# Antibody Fv variants against Stage III sporulation protein AG

The target is Stage III sporulation protein AG from Eubacteriales.

Target sequence: MSGNSCVSTEYERQLGKELAEILEQMEGVGAVKVMLTLSEKKEGGSSFYESGNLPKVSGVLVVAQGGENPGIKQKILEAVEALFQIESHKISIVKKKP

Starting Fv, numbered sequentially along each chain: VH: QVQLQESGPGLVKPSETLSLTCTVSGFSDSTNYWHWVRQAPGKGLEWLGVISGGGSTNYNTPFTSRLTISVDTSKNQFSLKLSSVTAADTAVYYCARQRGLTIYHWGQGTLVTVSS VL: EIVLTQSPDFQSVTPKEKVTITCRASQSGFPIIHWYQQKPDQSPKLLIKHASFLVSGIPSRFSGSGSGTDFTLTINSLEAEDAATYYCQQLNLYTTTFGQGTKLEIK

The two are predicted to dock like this:
């Protein structure tokens, strides 16, 4: 791939950063890093043009201190589902090293 | 510093189209969502819709048949058109900037009166 | 669609008192809730983001709390300039809604 979709990549980074900041406020959650992707991210296509719909989050990876705890993991999962209106199988929550 | 300024006619006749423009300065639109929100006299804030820098839109359900939001990135502007207006559309219209998951910046608002 | 219901609609308050305003979301989950202040003839001003984060430049007498469906905005030791209408806002990636507003007046 010869080029990046700077618009989509920058937007994904901003969303990920803000989600990480929000999640770090949850009790039992330490440092967080989030990576996410948009399903309509452009790579030379234009699938989201003319649709009248905003780009959708297609996947979320949350790396969190405390993310190995089943109760904390469930709370993070519920937050991500509500914020992006996506199904749980598109969300992966894993432990972050200290 | 990001600034937003609404502009357009302050008086619109019933059944005509209300048309407003928001001019934005001090930023890049690649990471932003652009909103229109209105407030009828003495009433609360009512969300109308949003547009991304790439032109994708989402409209509040009551307005889907009458509302068009568009963006002109070459002029750093986004626009509102609301067709078939009535007196119920009399309001102060605000444009607003969402960055990430938060609306940080609002225009000063412009009153549009729908009157025959 | 999430409906935000604020309480009370109106409150007449005395300076120096503690004031609480509630916002209840119609659905459970983790909606992002923000709080705005609007004075007469002014645009809304962001006070609190993400339920509890005080925005830079906002006086420390303002605080926010809550999770799930129940959120509060608190003004500790009310000042005369705090007479305004207050709105909660839910925002997800795709949509937003506002509460109906709570008007505070000074006795």
């Amino acid at each position: 791939m010869s080029g990046n979709s700077c618009v989509s990549t920058e937007y994904e980074r901003q969303l990920g950063k803000e989600l990480a900041e929000i999640l770090e406020q949850m009790e039992g959650v330490g440092a967080v890093k989030v990576m996410l992707t948009l399903s309509e991210k452009k790579e030379g296509g234009s699938s989201f043009y003319e649709s009248g719909n905003l780009p959708k989050v297609s996947g979320v990876l949350v790396v969190a201190q405390g993310g190995e705890n089943p109760g904390i993991k469930q709370k993070i999962l519920e937050a991500v589902e509500a914020l992006f209106q996506i199904e749980s199988h598109k969300i992966s929550i894993v432990k972050k090293k200290p | 510093q990001v600034q937003l300024q609404e502009s357009g006619p302050g008086l619109v006749k019933p059944s005509e189209t209300l048309s407003l423009t928001c001019t934005v300065s001090g930023f890049s639109d690649s990471t932003n969502y652009w909103h229109w929100v209105r407030q009828a006299p003495g009433k609360g804030l009512e969300w109308l819709g949003v547009i991304s820098g790439g032109g994708s839109t989402n409209y509040n359900t009551p307005f889907t048949s009458r509302l068009t939001i568009s963006v002109d990135t070459s002029k750093n502007q986004f626009s509102l058109k609301l067709s078939s207006v009535t007196a119920a559309d009399t309001a102060v219209y605000y444009c607003a900037r969402q960055r990430g998951l938060t609306i940080y910046h609002w225009g000063q608002g412009t009153l549009v009166t729908v009157s025959s | 669609e999430i409906v935000l219901t604020q309480s009370p609609d109106f409150q007449s308050v005395t300076p120096k008192e503690k004031v609480t305003i509630t916002c209840r979301a119609s659905q459970s989950g983790f909606p992002i809730i923000h709080w705005y202040q609007q004075k007469p003839d002014q645009s809304p001003k962001l006070l609190i983001k993400h339920a509890s984060f005080l925005v830079s430049g906002i006086p420390s007498r303002f605080s926010g709390s809550g999770s799930g469906t129940d959120f509060t905005l608190t003004i500790n030791s009310l000042e005369a300039e705090d007479a305004a209408t207050y709105y909660c806002q839910q925002l997800n990636l795709y949509t937003t809604t506002f509460g109906q507003g709570t008007k505070l007046e000074i006795k």

All structures and outcomes here are computed predictions, and none has been checked by experiment.

## 1. Heavy-chain G100Y with light-chain F53R/L91G

The variant combining heavy-chain G100Y with light-chain F53R/L91G is predicted to bind more strongly than the starting Fv, and it becomes the parent. In CDR-H3, glycine only grazes target Q14, L15 and E18, whereas tyrosine lies against these helix residues and target Y11. In CDR-L2, R53 trades the phenylalanine's contact with target Q25 for a salt bridge to target E21. In CDR-L3, L91 has no stable partner on the target, and G91 just brushes target L83. The substitutions arrive together, so this comparison cannot credit any one of them.

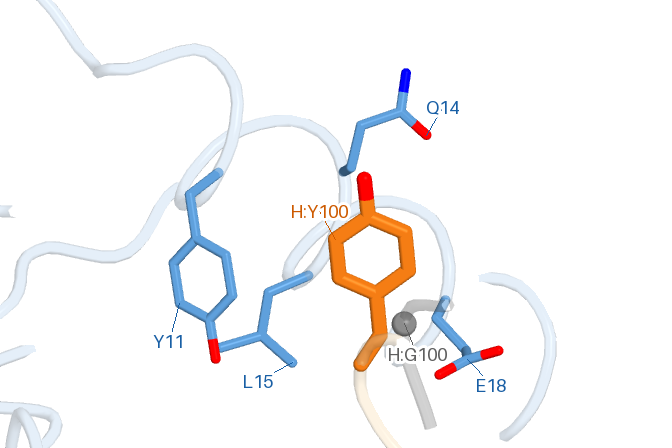
Heavy-chain G100Y, with the old residue in gray, the new one in orange, and target Y11, Q14, L15 and E18 in blue. These views use one predicted model apiece and draw its polar contacts as dashes; the text follows the consensus of the predictions, so the two can differ.

## 2. Heavy-chain Y100G

With heavy-chain Y100G, the Fv is expected to bind about as before, so the parent keeps its tyrosine. Glycine retains only light contact with target L15 and E18, and heavy-chain Y104 loses its hydrogen bond to E18. Since the ring can go at so little cost, the gain in variant 1 probably comes from one or both light-chain substitutions.

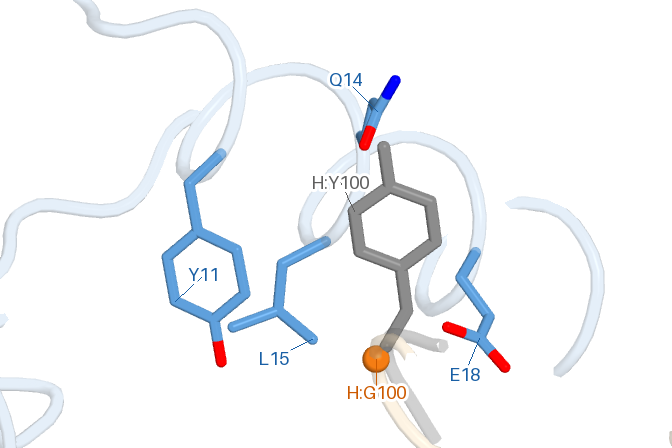
Heavy-chain Y100G beside target Y11, Q14, L15 and E18.

## 3. Light-chain S52T/R53E/L93F

Light-chain S52T/R53E/L93F produces essentially unaltered binding in the model and is not carried forward. Threonine keeps a hydroxyl at position 52, and with it the hydrogen bond to target Q25. Light-chain F93 preserves the backbone hydrogen bond with target L83 and the contact with target F84, while also reaching target L15. Light-chain E53, however, replaces the salt bridge with a negative charge close to target E21. Added packing may offset that repulsion, or neither may matter much.

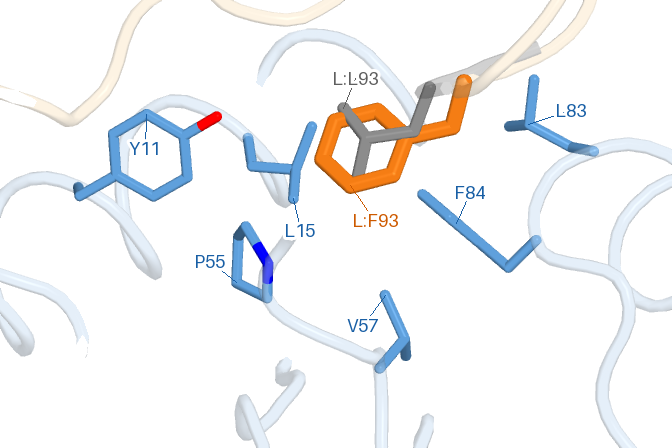
Light-chain L93F among target Y11, L15, P55, V57, L83 and F84.

## 4. Heavy-chain L101H

If heavy-chain L101H is introduced, binding is predicted to weaken sharply, and the parent stays as it is. This CDR-H3 leucine rests on target L15 while its backbone hydrogen-bonds to target E18. The histidine variant cannot be placed reliably on the target, so its contacts are unknown. A plausible reading is that a polar, rigid imidazole suits this hydrophobic spot poorly.

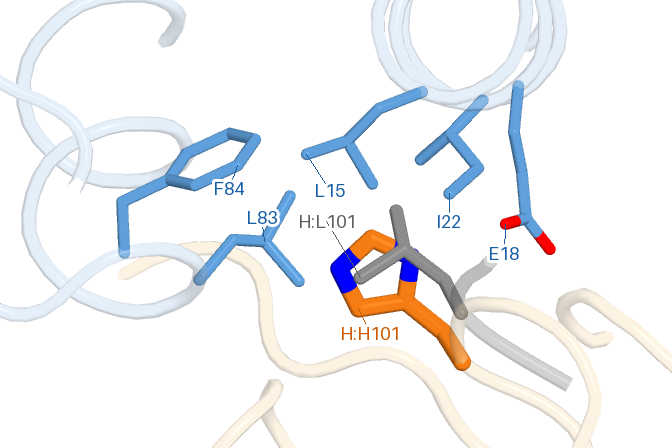
Heavy-chain L101H with target L15, E18, I22, L83 and F84.

## 5. Light-chain I32L

Making light-chain I32L would probably leave binding much the same, according to the model, so the parent retains isoleucine. Both isomers reach from CDR-L1 to target I22 and L83. In this background, moving the branch point of the side chain offers no new hydrophobic partner.

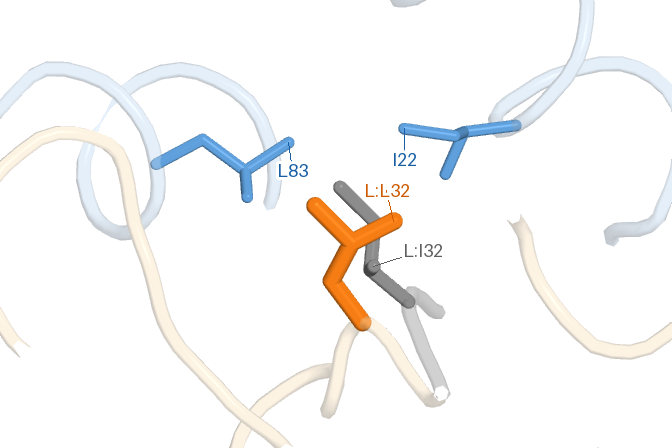
Light-chain I32L near target I22 and L83, with the parent superimposed on the variant's pose.

## 6. Heavy-chain F27L

After heavy-chain F27L, computed affinity holds, and the parent is unchanged. The CDR-H1 phenylalanine leans on target S47 and F48, while leucine makes no lasting contact. Heavy-chain W34 and T73 also let go of target F48 and Y49, respectively. That stretch of the target therefore seems to contribute little.

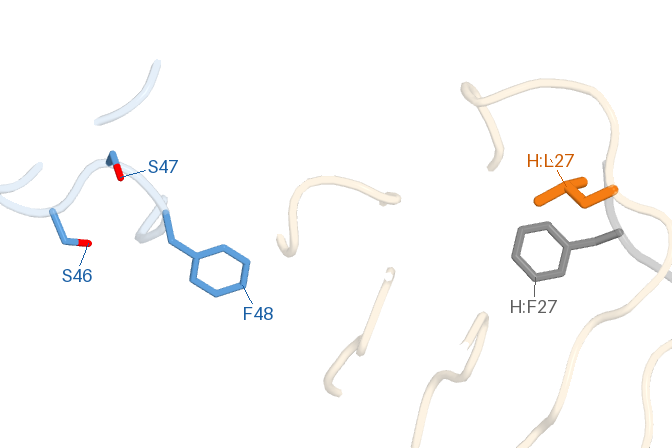
Heavy-chain F27L next to target S46, S47 and F48.

## 7. Light-chain P31T

The light-chain P31T variant is predicted to bind more strongly and becomes the parent. Proline in this CDR-L1 position touches target I22, A79 and L83, yet threonine has no consistent contact, and light-chain I32 also loses target L83.

The gains lie elsewhere: light-chain F30 meets target A79, heavy-chain L101 reaches target F84, and light-chain R53 settles against target E21. The threonine's own contacts do not explain the result, but removing proline's backbone constraint may let other residues seat better.

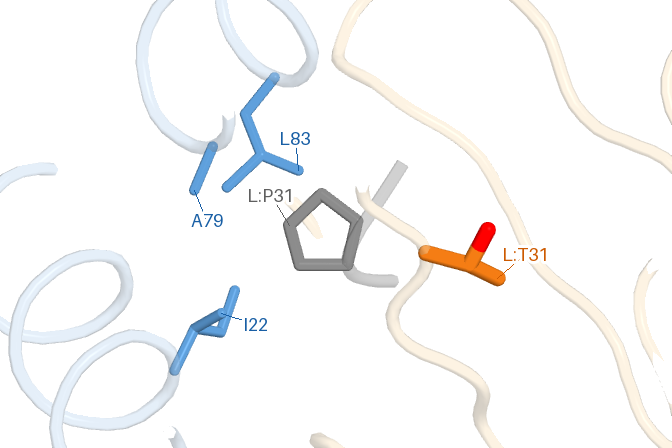
Light-chain P31T beside target I22, A79 and L83.

## 8. Heavy-chain Y100L with light-chain I32S/N92S

Carrying heavy-chain Y100L and light-chain I32S/N92S, the Fv is expected to bind less readily, and the set is dropped. Heavy-chain L100 covers the same target residues as tyrosine. Light-chain S32 gives up target I22 and only skims L83, while light-chain S92 keeps target L83 but loses Q85. Hydrogen bonds also shift around target E18, which loses heavy-chain L101 and Y104 as partners and gains light-chain H50.

A small polar serine facing the hydrophobic surface at target I22 is a reasonable suspect, although its effect is not isolated.

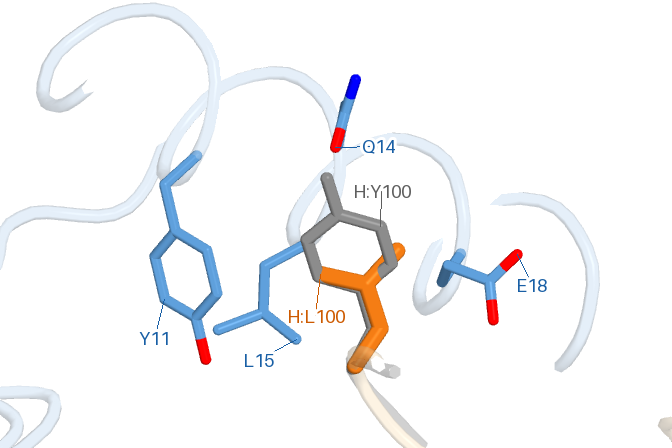
Heavy-chain Y100L against target Y11, Q14, L15 and E18.

## 9. Light-chain I32L

On the parent that now contains light-chain T31, light-chain I32L produces tighter predicted binding and is carried forward. Here isoleucine touches only target I22, while leucine spans I22 and L83. Light-chain Y94 also gains a hydrogen bond to the backbone of target F84.

The contrast with variant 5 suggests that leucine helps by recovering the L83 contact lost with P31T. Next to proline, isoleucine already makes that contact, and the swap is neutral.

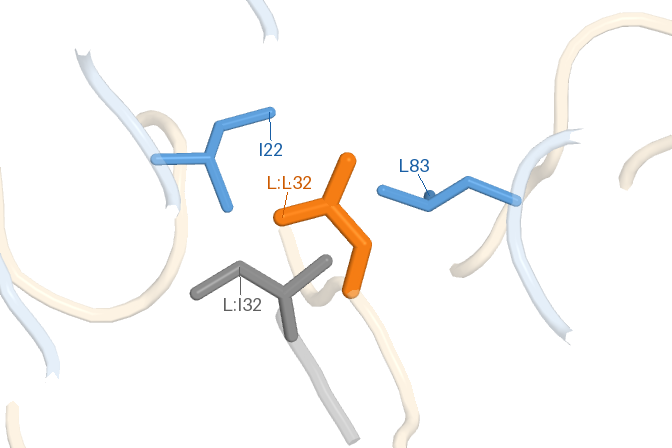
Light-chain I32L with target I22 and L83.

## 10. Heavy-chain G54D

If heavy-chain G54D is introduced, modelled binding stays about the same, and the parent keeps glycine. This CDR-H2 glycine has no regular contact with the target, and aspartate only brushes target K41 and Y49. No salt bridge to the lysine appears, so an opposite charge loosely nearby seems to be worth little.

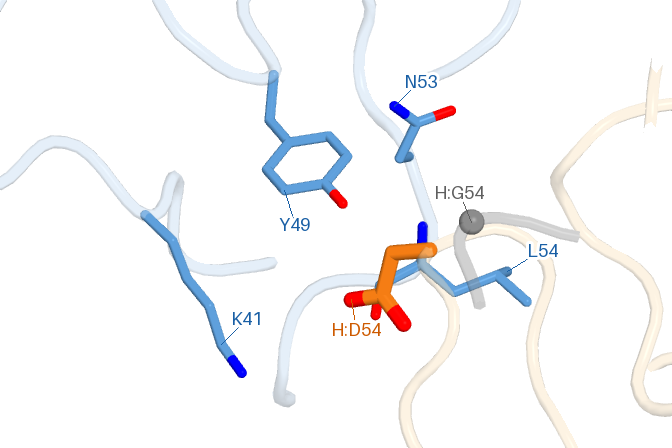
Heavy-chain G54D near target K41, Y49, N53 and L54, with the parent superimposed on the variant's pose.

## 11. Light-chain F30M

Light-chain F30M is predicted to compromise binding severely and is not kept. The CDR-L1 phenylalanine covers A79, A82 and L83 on a target helix, whereas methionine holds only A82. Light-chain H50 also stops packing against target E18. The target's small alanines probably leave a shallow surface that a broad, rigid ring covers better than a thin, flexible side chain, even a hydrophobic one.

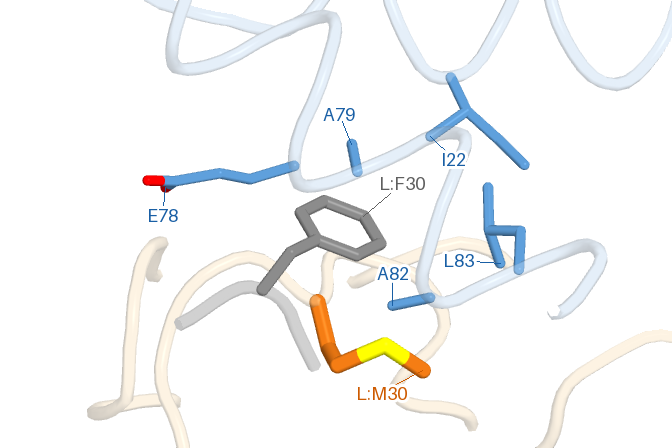
Light-chain F30M among target I22, E78, A79, A82 and L83.

## 12. Heavy-chain S56I with light-chain F30M/G91F

As a result of heavy-chain S56I and light-chain F30M/G91F, predicted affinity falls steeply, and the parent stands. In the parent, heavy-chain S56 lies against target N53 and L54, light-chain F30 covers its helix patch, and light-chain G91 grazes target L83. The model finds no dependable arrangement for the variant. F30M is very damaging alone and could account for the loss, so the effect of added bulk at the other positions remains unresolved.

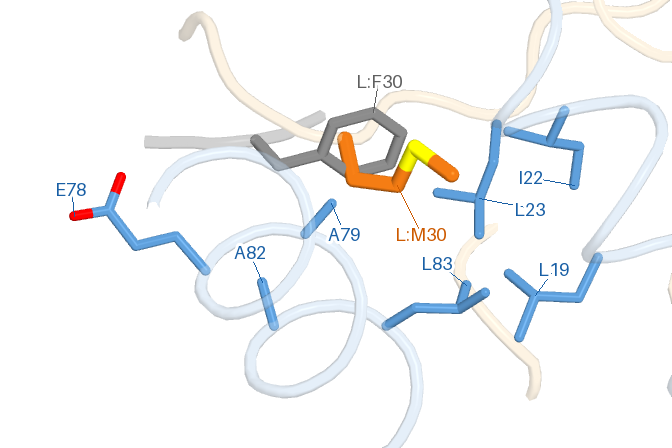
Light-chain F30M with target L19, I22, L23, E78, A79, A82 and L83.

## 13. Heavy-chain Y100G

The heavy-chain Y100G variant of the current parent is predicted to bind more strongly and replaces it. Tyrosine's packing along target Y11, Q14, L15 and E18 gives way to glancing contact, while light-chain R53 comes to rest against target E21 again.

These contacts do not readily explain the gain. The same substitution is neutral in variant 2, and the two parents differ only by light-chain P31T/I32L. That altered CDR-L1 may favor a fit that is easier to reach with a small, flexible residue in CDR-H3.

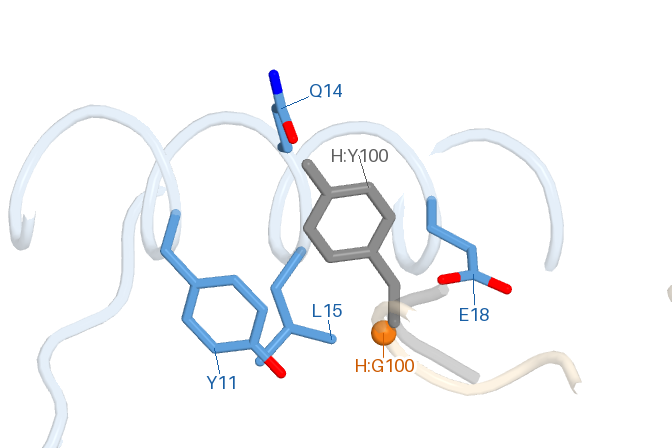
Heavy-chain Y100G alongside target Y11, Q14, L15 and E18.

## 14. Heavy-chain S56G

With heavy-chain S56G, the Fv is expected to bind more readily, and this variant becomes the parent. The CDR-H2 serine hydrogen-bonds to the backbone of target N53 and sits against N53 and L54. Glycine only skims the target loop at G52, N53 and L54, and light-chain R53 loses its packing with target E21. Again the contacts offer no direct explanation; glycine may relieve crowding or backbone strain where the loops meet.

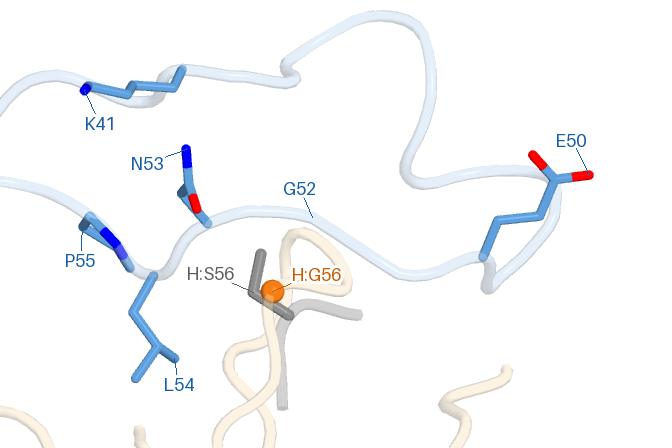
Heavy-chain S56G near target K41, E50, G52, N53, L54 and P55.

## 15. Light-chain H50L

Light-chain H50L produces weaker computed binding, so histidine stays. This CDR-L2 histidine hydrogen-bonds to target E18 and lies against E18 and I22. Leucine keeps the I22 contact and makes a backbone hydrogen bond to target Q25, but no longer engages E18. The position appears to need a side chain that can both pack and pair with a carboxylate, and leucine can only pack.

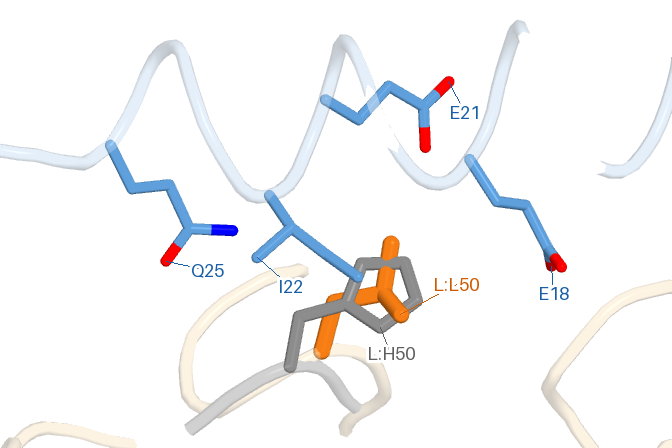
Light-chain H50L beside target E18, E21, I22 and Q25.

## Best design and what the target favors

The best design is variant 14, which differs from the starting Fv by heavy-chain S56G and light-chain P31T/I32L/F53R/L91G. It is predicted to bind far better than the start, and its interface is modelled with confidence.

Final sequence: VH: QVQLQESGPGLVKPSETLSLTCTVSGFSDSTNYWHWVRQAPGKGLEWLGVISGGGGTNYNTPFTSRLTISVDTSKNQFSLKLSSVTAADTAVYYCARQRGLTIYHWGQGTLVTVSS VL: EIVLTQSPDFQSVTPKEKVTITCRASQSGFTLIHWYQQKPDQSPKLLIKHASRLVSGIPSRFSGSGSGTDFTLTINSLEAEDAATYYCQQGNLYTTTFGQGTKLEIK

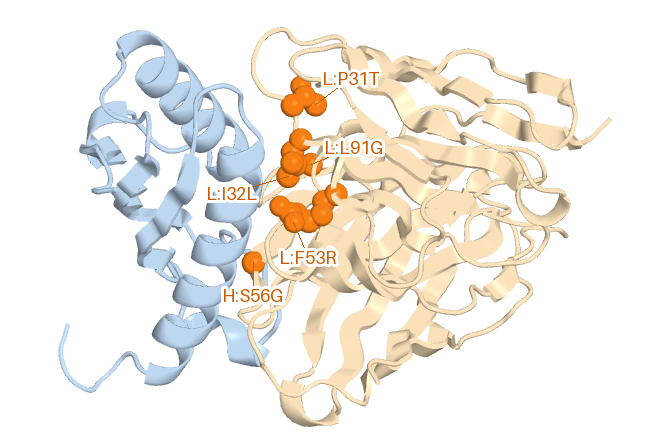
The final complex, with the target in pale blue, the Fv in pale orange, and side chains that differ from the start as orange spheres.

The predictions favor hydrophobic cover for the target's helical surface at L15, I22, A79, A82, L83 and F84. The clearest needs are an aliphatic leucine at heavy-chain 101 and an aromatic ring at light-chain 30. Leucine is preferred at light-chain 32 when threonine precedes it. Light-chain L93 and Y94 extend the interface with packing and hydrogen bonds to the target backbone, and heavy-chain Y33 covers target Y11, L54 and P55, though no variant isolates their contributions.

Target E18 calls for hydrogen-bond donors, supplied by light-chain H50, heavy-chain T102 and the backbone of heavy-chain L101. A salt bridge to target E21 looks less important and is not among the final contacts. At heavy-chain 56 and 100, the predictions favor glycine in the final background, even though larger residues touch more of the target.

The substitutions to avoid, on these predictions, are histidine at heavy-chain 101, methionine at light-chain 30, leucine at light-chain 50 and, less certainly, serine at light-chain 32. A neutral substitution is worth revisiting once other interface residues have changed.